Target: Carboxymuconolactone decarboxylase, from Actinomycetes (possibly one domain of it): MTTLRSRLPDPARYIPEVGTIAGATQQAIHNGAVPDTTIHLVQLRAGQLGGSTYQTVRQTAELRKAGETEERITAVASWRNAPYFTDAERVALELTVAVLTPNPSG

Starting nanobody, numbered sequentially along the chain: QVQLVEYGGGSVQAGGYLRLSCVASGSTSSISVVGWYRQAPGKERELVASITKNLPPGYADSVKGRFTISRDNAKNTVYLQMNSLKPEDTAVYYCAALDILNYFKEYWGQGTQVTVSS

This is the structural model for those sequences.
Amino acid sequence: MTTLRSRLPDPARYIPEVGTIAGATQQAIHNGAVPDTTIHLVQLRAGQLGGSTYQTVRQTAELRKAGETEERITAVASWRNAPYFTDAERVALELTVAVLTPNPSG
Amino acid sequence: QVQLVEYGGGSVQAGGYLRLSCVASGSTSSISVVGWYRQAPGKERELVASITKNLPPGYADSVKGRFTISRDNAKNTVYLQMNSLKPEDTAVYYCAALDILNYFKEYWGQGTQVTVSS
């Protein structure tokens, strides 16, 4: 399991605040590399939020193929309170929710 | 398929202010995060500020309290208001956009020069 501390000097608390979001965004944009696991976690959460059985089943299969535990896969739907995700993964999941959540003003 | 163009760079004296604009065109509805980066000569490109739908903006410690990022969705534009400028803020400033749902696809502008003289 990859930890956020290996990518950032500031190990922010697990509340996705400004410093954590900025750090994860910087890492993803600057080096252009995001772990395949993070990509699949994002796609799984997106499938859940969008109600896509196909995407949810497909991304679950990709995570299993990559050797991820059932605890991590199952917990993606309730990731905020789960102890199974690195800070970087939590930021990616937070961004997924933010992007897919309807904007009250728009 | 997304293009970003920065505006508003220039030369100012220390203590001055500038407002940068990042205008996006193309398939902009897929963009997740927009950030401002800067690169001084001989240094690595560093994140200055970022803005995401439905989350508070983020800032580098070196600019907190002086810079403000904001966006105007109707104009597909993200702004960086830079107040109390210092010579250390001299750099090329780049706008970058990230589509995390499209496998973290990145888009970059060409950059705009900001020069702060003593």

Every structure and every effect described here comes from computation; nobody has measured binding for any of these designs.

## Round 1: K53R with L101Y

This round pairs K53R in CDR2 with L101Y in CDR3, and it ranks far worse than the parent sequence, which stays in place. In the parent, the Lys53 side chain hydrogen-bonds to the backbone of target Thr101. Leu101 packs against target Val99 and Leu100, while its own backbone hydrogen-bonds to target Gln43. With both swaps in, the model finds no placement it trusts, so there are no new contacts to read. One possible reason is that Tyr is too bulky for a spot that holds Leu, but the pair doesn't show which swap does the harm.

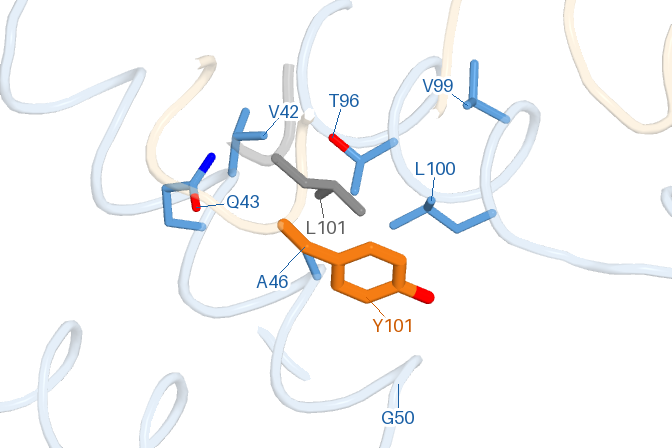
Close-up of L101Y, with the old side chain gray, the new one orange and the target's residues blue, among them Gln43, Val99 and Leu100. Dashes in these pictures mark polar contacts in a single prediction; the discussion ignores those that don't recur across predictions.

## Round 2: L55R

Here a greasy CDR2 residue becomes a long, charged one: L55R, on its own. It scores about level with the parent sequence, so it isn't carried forward. Leu55 packs on target Ala98. Arg55 keeps that contact, adds Val18 and Pro104, and forms a salt bridge with target Glu94. It also sits near target Arg80, which carries the same charge. Elsewhere, Val33 now packs on target Ala22, and the Tyr37 side chain hydrogen-bonds to the backbone of Gly23. The attraction to Glu94 and the repulsion from Arg80 may roughly cancel, which would fit the flat result.

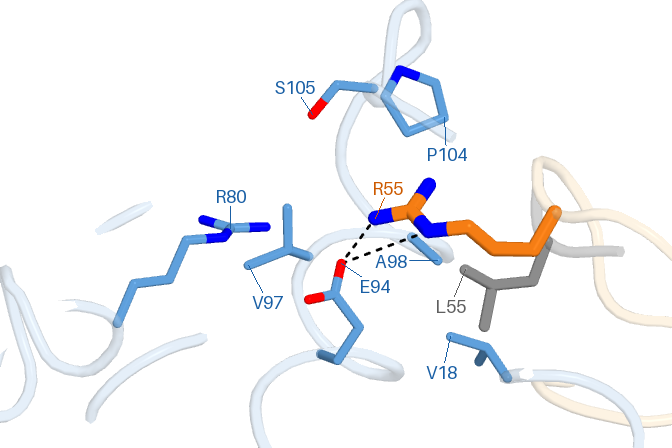
Close-up of L55R, with target residues Val18, Arg80, Glu94, Ala98 and Pro104.

## Round 3: L101Y with Y103K

Two CDR3 swaps go in together, L101Y and Y103K. Predicted affinity falls a long way, and the parent sequence is kept. Before the change, Leu101 has its packing on Val99 and Leu100 plus the backbone hydrogen bond to Gln43, and Tyr103 packs on target Ile39. Afterwards the model can't settle on a dependable pose, so neither new side chain can be judged by its contacts. L101Y has now been in two pairs that fail badly, which makes it a suspect, though neither round tests it alone.

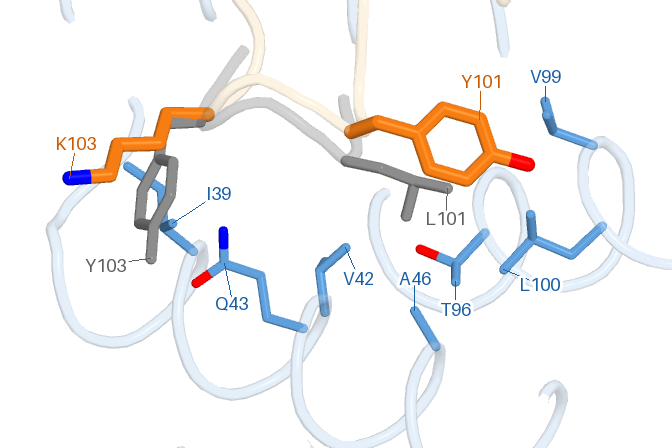
Close-up of L101Y and Y103K, with target residues Ile39, Gln43, Val99 and Leu100.

## Round 4: T52I with I100V

T52I in CDR2 and I100V in CDR3 arrive together. The pair ranks better than the parent sequence and replaces it. Residue 52 packs on target Leu95 both before and after. Residue 100 also stays on Leu95 but gives up Thr96. Around them, Ser32 now packs on target Val99, the Lys53 side chain hydrogen-bonds to the backbone of Val99, and Val33 leaves Leu95. A greasier residue 52 plausibly suits Leu95, but the two swaps aren't separated, so the gain belongs to the pair.

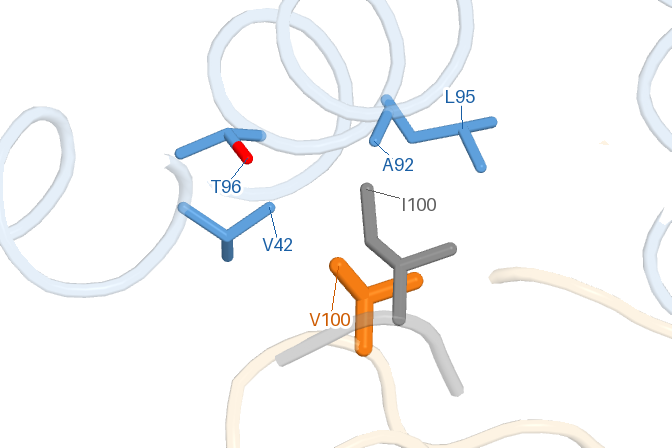
Close-up of I100V, with target residues Val42, Ala92, Leu95 and Thr96.

## Round 5: L101H

This time residue 101 is swapped alone, to His. The modelled interaction gets much weaker, and the parent sequence stands. Leu101 was packed on target Val99 and Leu100, with its backbone bonded to Gln43; for His101 the model offers no pose worth trusting. The likely reason is polarity, since His is a poorer match than Leu for two greasy neighbours. With nothing else changed, this large predicted loss can be pinned on residue 101.

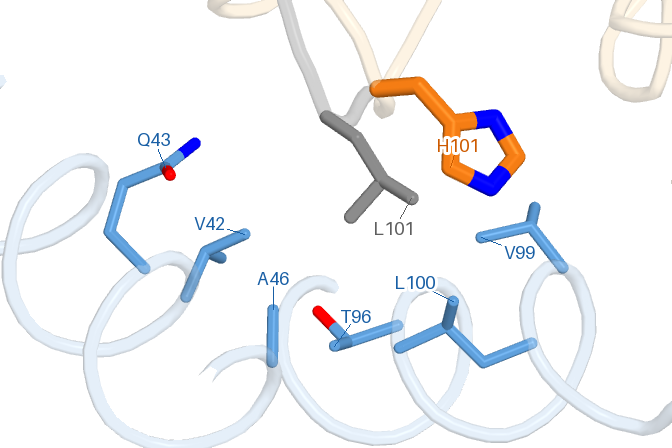
Close-up of L101H laid onto the earlier design's pose, with target residues Gln43, Val99 and Leu100.

## Round 6: I52Q with Y59G

Both swaps are in CDR2: I52Q, and Y59G a little further along. The result is roughly a tie with the parent sequence, which is retained. Ile52 packs on target Leu95; Gln52 keeps that contact and adds Ala22. Residue 59 has no steady target contact in either version. The whole pose shifts, bringing Val33 onto Leu95, Leu55 onto Val18 and Phe104 onto Ile29. Gln is polar but long, so it may still cover enough of the greasy surface to hold its ground.

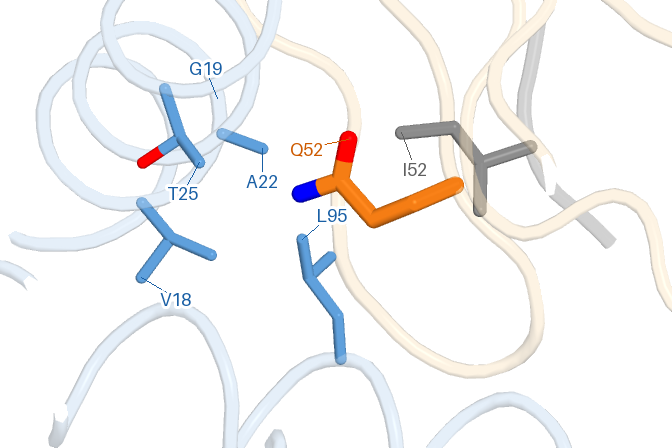
Close-up of I52Q, with target residues Val18, Ala22 and Leu95.

## Round 7: Y103K

Y103K returns, now without a partner. It scores above the parent sequence and becomes the new parent. Tyr103 packs on target Ile39 and Gln43, and Lys103 keeps only Ile39, so the local contacts don't explain the gain. The pose also shifts: Leu47 packs on target Gly23, the Ser50 side chain hydrogen-bonds to the backbone of Gly19, and Ile52 trades Leu95 for Val18. Those new contacts may be what helps. The result also suggests that Y103K wasn't the main problem in round 3, although the parent then was different.

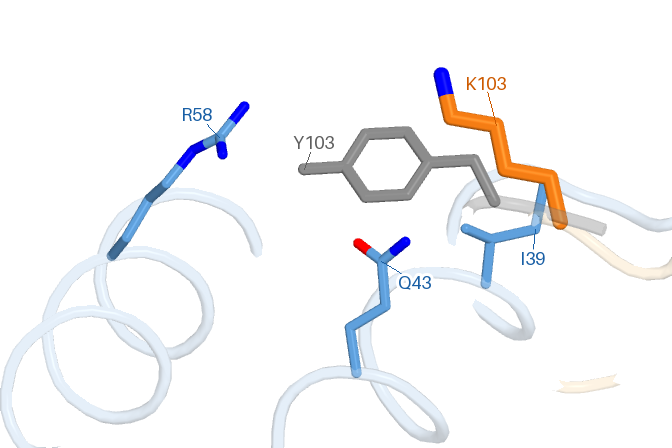
Close-up of Y103K, with target residues Ile39, Gln43 and Arg58.

## Round 8: L55R with Y59F

L55R gets a second try, this time alongside Y59F. The pair is predicted to improve binding and is carried forward. In this parent, Leu55 only grazes target Ala98. The Arg55 side chain hydrogen-bonds to the backbone of Ala98 and Pro102 and to Thr101, and it packs on Ala98, Asn103 and Pro104. Residue 59 touches target Thr20 only lightly, before and after. Arg's length and polarity probably suit this loop, where Leu could form no side-chain hydrogen bonds. Y59F may still contribute, as the two aren't tested apart.

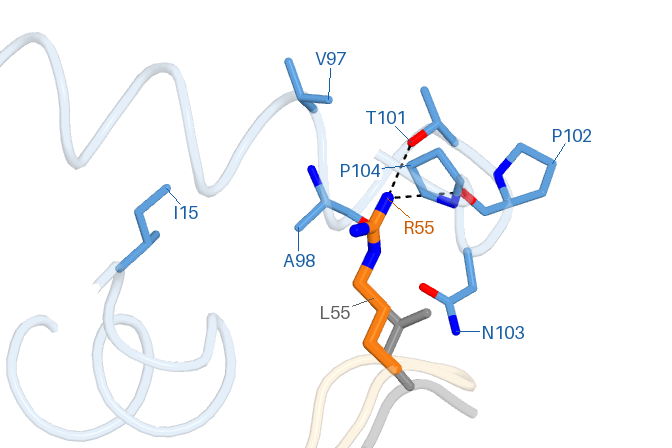
Close-up of L55R, with target residues Ala98, Thr101, Pro102, Asn103 and Pro104.

## Round 9: V33I with S50V

V33I in CDR1 is paired with S50V at the start of CDR2. This version ranks worse, and the parent sequence remains. Val33 lightly touches target Ala22 and Val99, while Ile33 packs properly on Val99. Ser50 loses its side-chain hydrogen bond to the backbone of Gly19, and Val50 packs on Ala22 instead. The pose moves, and three framework contacts go: Tyr37 to Gly23, Arg45 to Gln27 and Leu47 to Gly23. Val's side chain can't hydrogen-bond, which may be part of the cost, though V33I could share the blame.

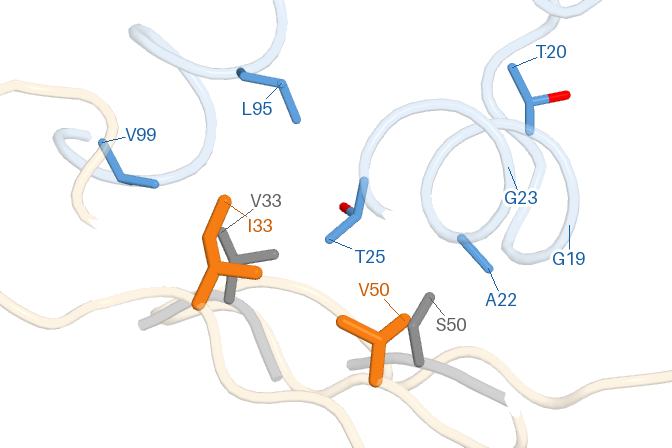
Close-up of S50V and V33I, with target residues Gly19, Ala22, Leu95 and Val99.

## Round 10: R55K with P56Y

Neighbouring CDR2 residues change here, R55K and P56Y. Predicted affinity falls, so the parent sequence holds. Arg55's hydrogen bonds and packing along target residues 98 to 104 all vanish, and Lys55 just brushes Ile15. Pro56, which had only faint contact with Gly19 and Asn103, becomes a Tyr that packs on Ile15. Lys53 gains a side-chain hydrogen bond to the backbone of Thr101, which doesn't make up the difference. Lys keeps the positive charge, so charge alone is probably not what makes Arg55 useful, though P56Y clouds the reading.

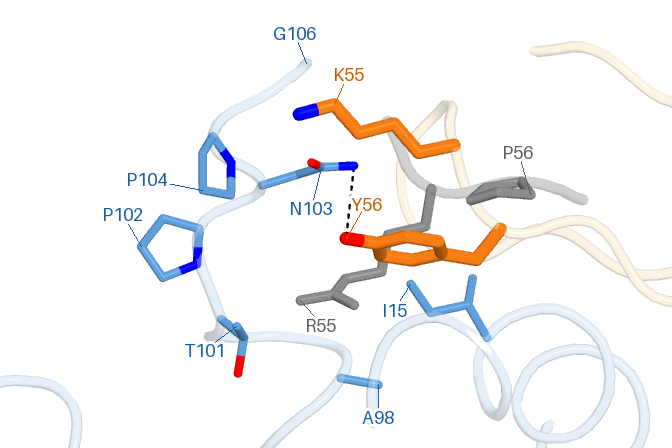
Close-up of R55K and P56Y, with target residues Ile15, Ala98, Thr101, Asn103 and Pro104.

## Round 11: I52T

A single CDR2 swap, I52T, puts back the residue the starting design had here. It ranks far worse, and the parent sequence is unchanged. Ile52 now packs on target Val18, Ala22, Ala98 and Val99, and Thr52 manages only a light touch on Val18. Side-chain hydrogen bonds from Lys53 to the backbone of Val99 and from Arg55 to the backbone of Ala98 go as well, as does Val100's packing on Val99. Asn54 and Phe104 pick up some packing, but not enough to compensate. Thr is smaller and more polar than Ile, which probably leaves this greasy patch poorly covered.

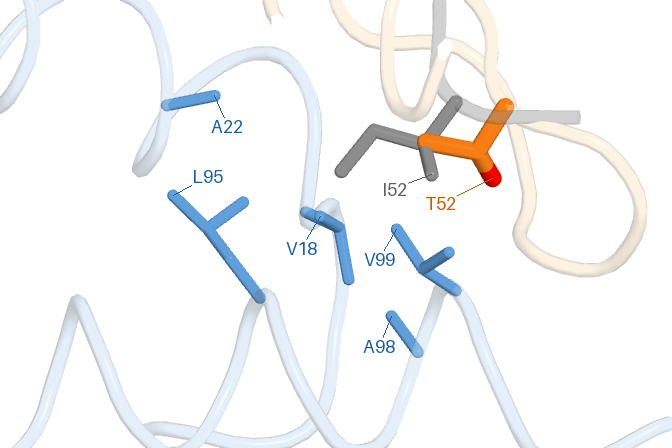
Close-up of I52T, with target residues Val18, Ala22, Ala98 and Val99.

## Round 12: K103P

K103P, also alone, changes the CDR3 position that last moved in round 7. The modelled interaction weakens sharply, and the parent sequence stays. Oddly, the direct contacts look fine: Lys103 packs on target Ile39, while Pro103 packs on Ile39 and Gln43. The losses are elsewhere. Lys53 drops its hydrogen bond to the backbone of Val99, Leu101 comes off Val99, and Phe104 comes off Ala92. Pro lacks Lys's length and charge, but the contacts don't show why that should cost so much.

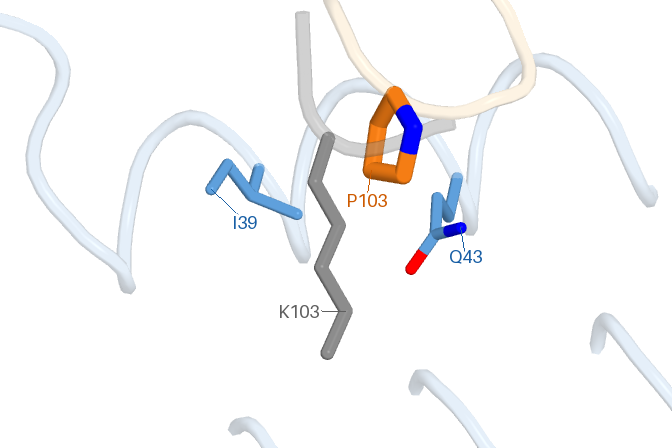
Close-up of K103P, with target residues Ile39 and Gln43.

## Round 13: S32A with V33I

Two adjacent CDR1 swaps are tried, S32A and V33I. Together they score below the parent sequence, which is kept. On paper the local packing grows: Ala32 holds Val99 and adds Leu95, and Ile33 packs on Ala22 and Leu95 where Val33 had only light contacts. But side-chain hydrogen bonds from Lys53 to the backbone of Val99 and from Arg55 to the backbone of Ala98 disappear, along with the one from Ala97's backbone to Gln26. A bigger residue 33 may be crowding its surroundings, but S32A can't be ruled out.

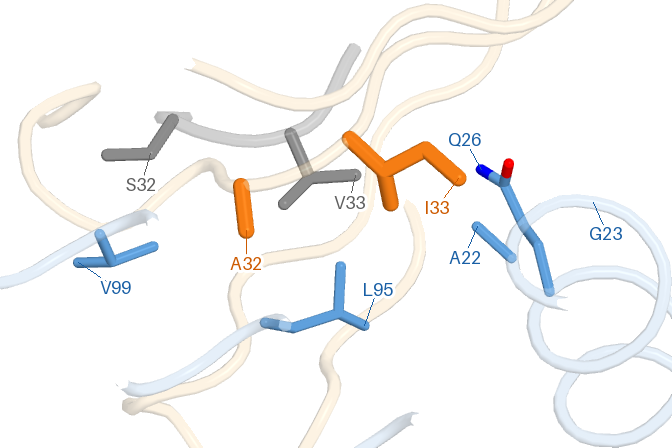
Close-up of V33I and S32A, with target residues Ala22, Gln26, Leu95 and Val99.

## Round 14: L98F with E106V

L98F and E106V sit near either end of CDR3. The pair is predicted to impair binding badly, leaving the parent sequence as it was. Phe98 packs on target Gln26 and Ile29, just as Leu98 does. Glu106 hydrogen-bonds to target His30 and packs on it; Val106 merely skims Ile29. Hydrogen bonds from Tyr37, Arg45 and Lys53 go too. Val has no polar group to offer His30, so E106V is the likelier culprit, but L98F isn't cleared.

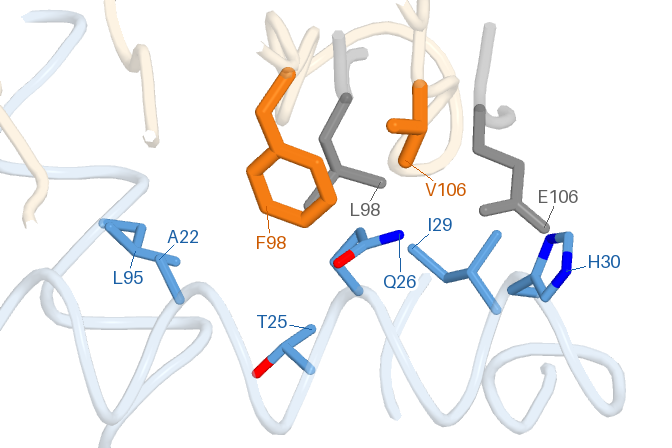
Close-up of L98F and E106V, with target residues Gln26, Ile29 and His30.

## Round 15: R55S with G58L

In CDR2, R55S shortens one side chain and G58L adds one. This design ranks far worse, and the parent sequence survives. Ser55 keeps just a trace of contact with Ala98 and none of Arg55's hydrogen bonds. Leu58 packs on target Val18, where Gly58 had only light contacts with Glu17, Gly19 and Thr20. Meanwhile Ile52 leaves Val18, and Tyr37 and Ser50 lose their hydrogen bonds to the backbone of Gly23 and Gly19. Ser is probably too short to do Arg's job, and Leu58 may also be displacing Ile52.

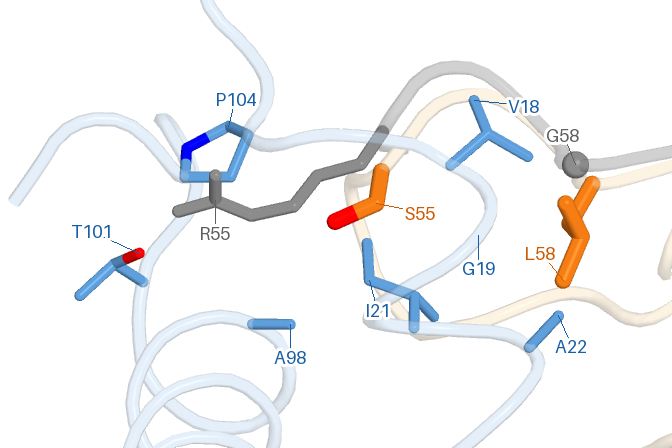
Close-up of R55S and G58L, with target residues Val18, Gly19, Ala98, Thr101 and Pro104.

## Round 16: R55N with L98I

R55N in CDR2 joins L98I in CDR3. The pair ranks worse, and the parent sequence isn't replaced. Asn55 barely reaches Ala98, so Arg55's hydrogen bonds and its packing on Asn103 and Pro104 are gone. Ile98 keeps Gln26 and Ile29 and adds Thr25. Hydrogen bonds from Tyr37, Arg45 and Ala97 are lost as well. Asn is polar but short, which may be why it can't stand in for Arg, with L98I as a possible second cause.

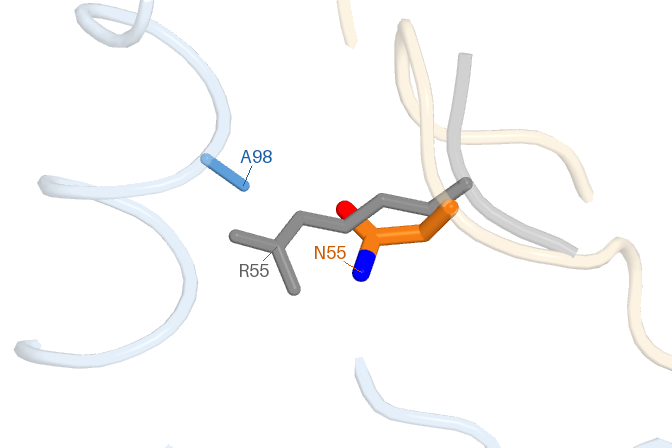
Close-up of R55N, the old binder laid onto the new pose, with target residue Ala98.

## Where it ends up

The best design is the one from round 8, carrying T52I, L55R, Y59F, I100V and Y103K. It ranks far better than the starting nanobody, with moderate confidence in its modelled interface: QVQLVEYGGGSVQAGGYLRLSCVASGSTSSISVVGWYRQAPGKERELVASIIKNRPPGFADSVKGRFTISRDNAKNTVYLQMNSLKPEDTAVYYCAALDVLNKFKEYWGQGTQVTVSS

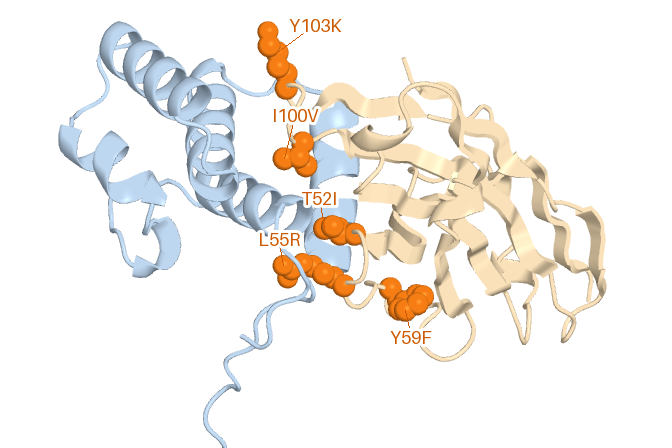
The whole final complex, target pale blue and binder pale orange, with the side chains that differ from the start as orange spheres.

## What this target wants from a binder

The predictions favor greasy side chains over the patch formed by target Val18, Ala22, Leu95, Ala98 and Val99. Residue 52 does much of that work. Ile is the best choice seen, Thr is much worse in the final background, and Gln roughly ties in an earlier one, alongside Y59G. Leu101 looks hard to replace: His alone fails badly, and both pairs containing Tyr do too.

At position 55, facing the loop from Thr101 to Pro104, a long side chain that can hydrogen-bond is favored. Arg does this in the final design, while Lys, Ser and Asn all lose its contacts, each with a partner swap that may share the blame. Context matters too, because L55R alone gained nothing in the starting design.

At 103, Lys ranks above Tyr and far above Pro, for reasons the contacts don't make clear. Keeping Glu106 opposite target His30, and Ser50 near Gly19, also looks sensible, though both were changed only in pairs. The same caution applies to Val33, where Ile appears in two losing pairs, and to Leu98, where Phe and Ile add little visible contact.

The thing to avoid is judging a swap only by its own contacts. Several losing designs pack well at the changed residue while hydrogen bonds elsewhere, often from Lys53 or Tyr37, disappear.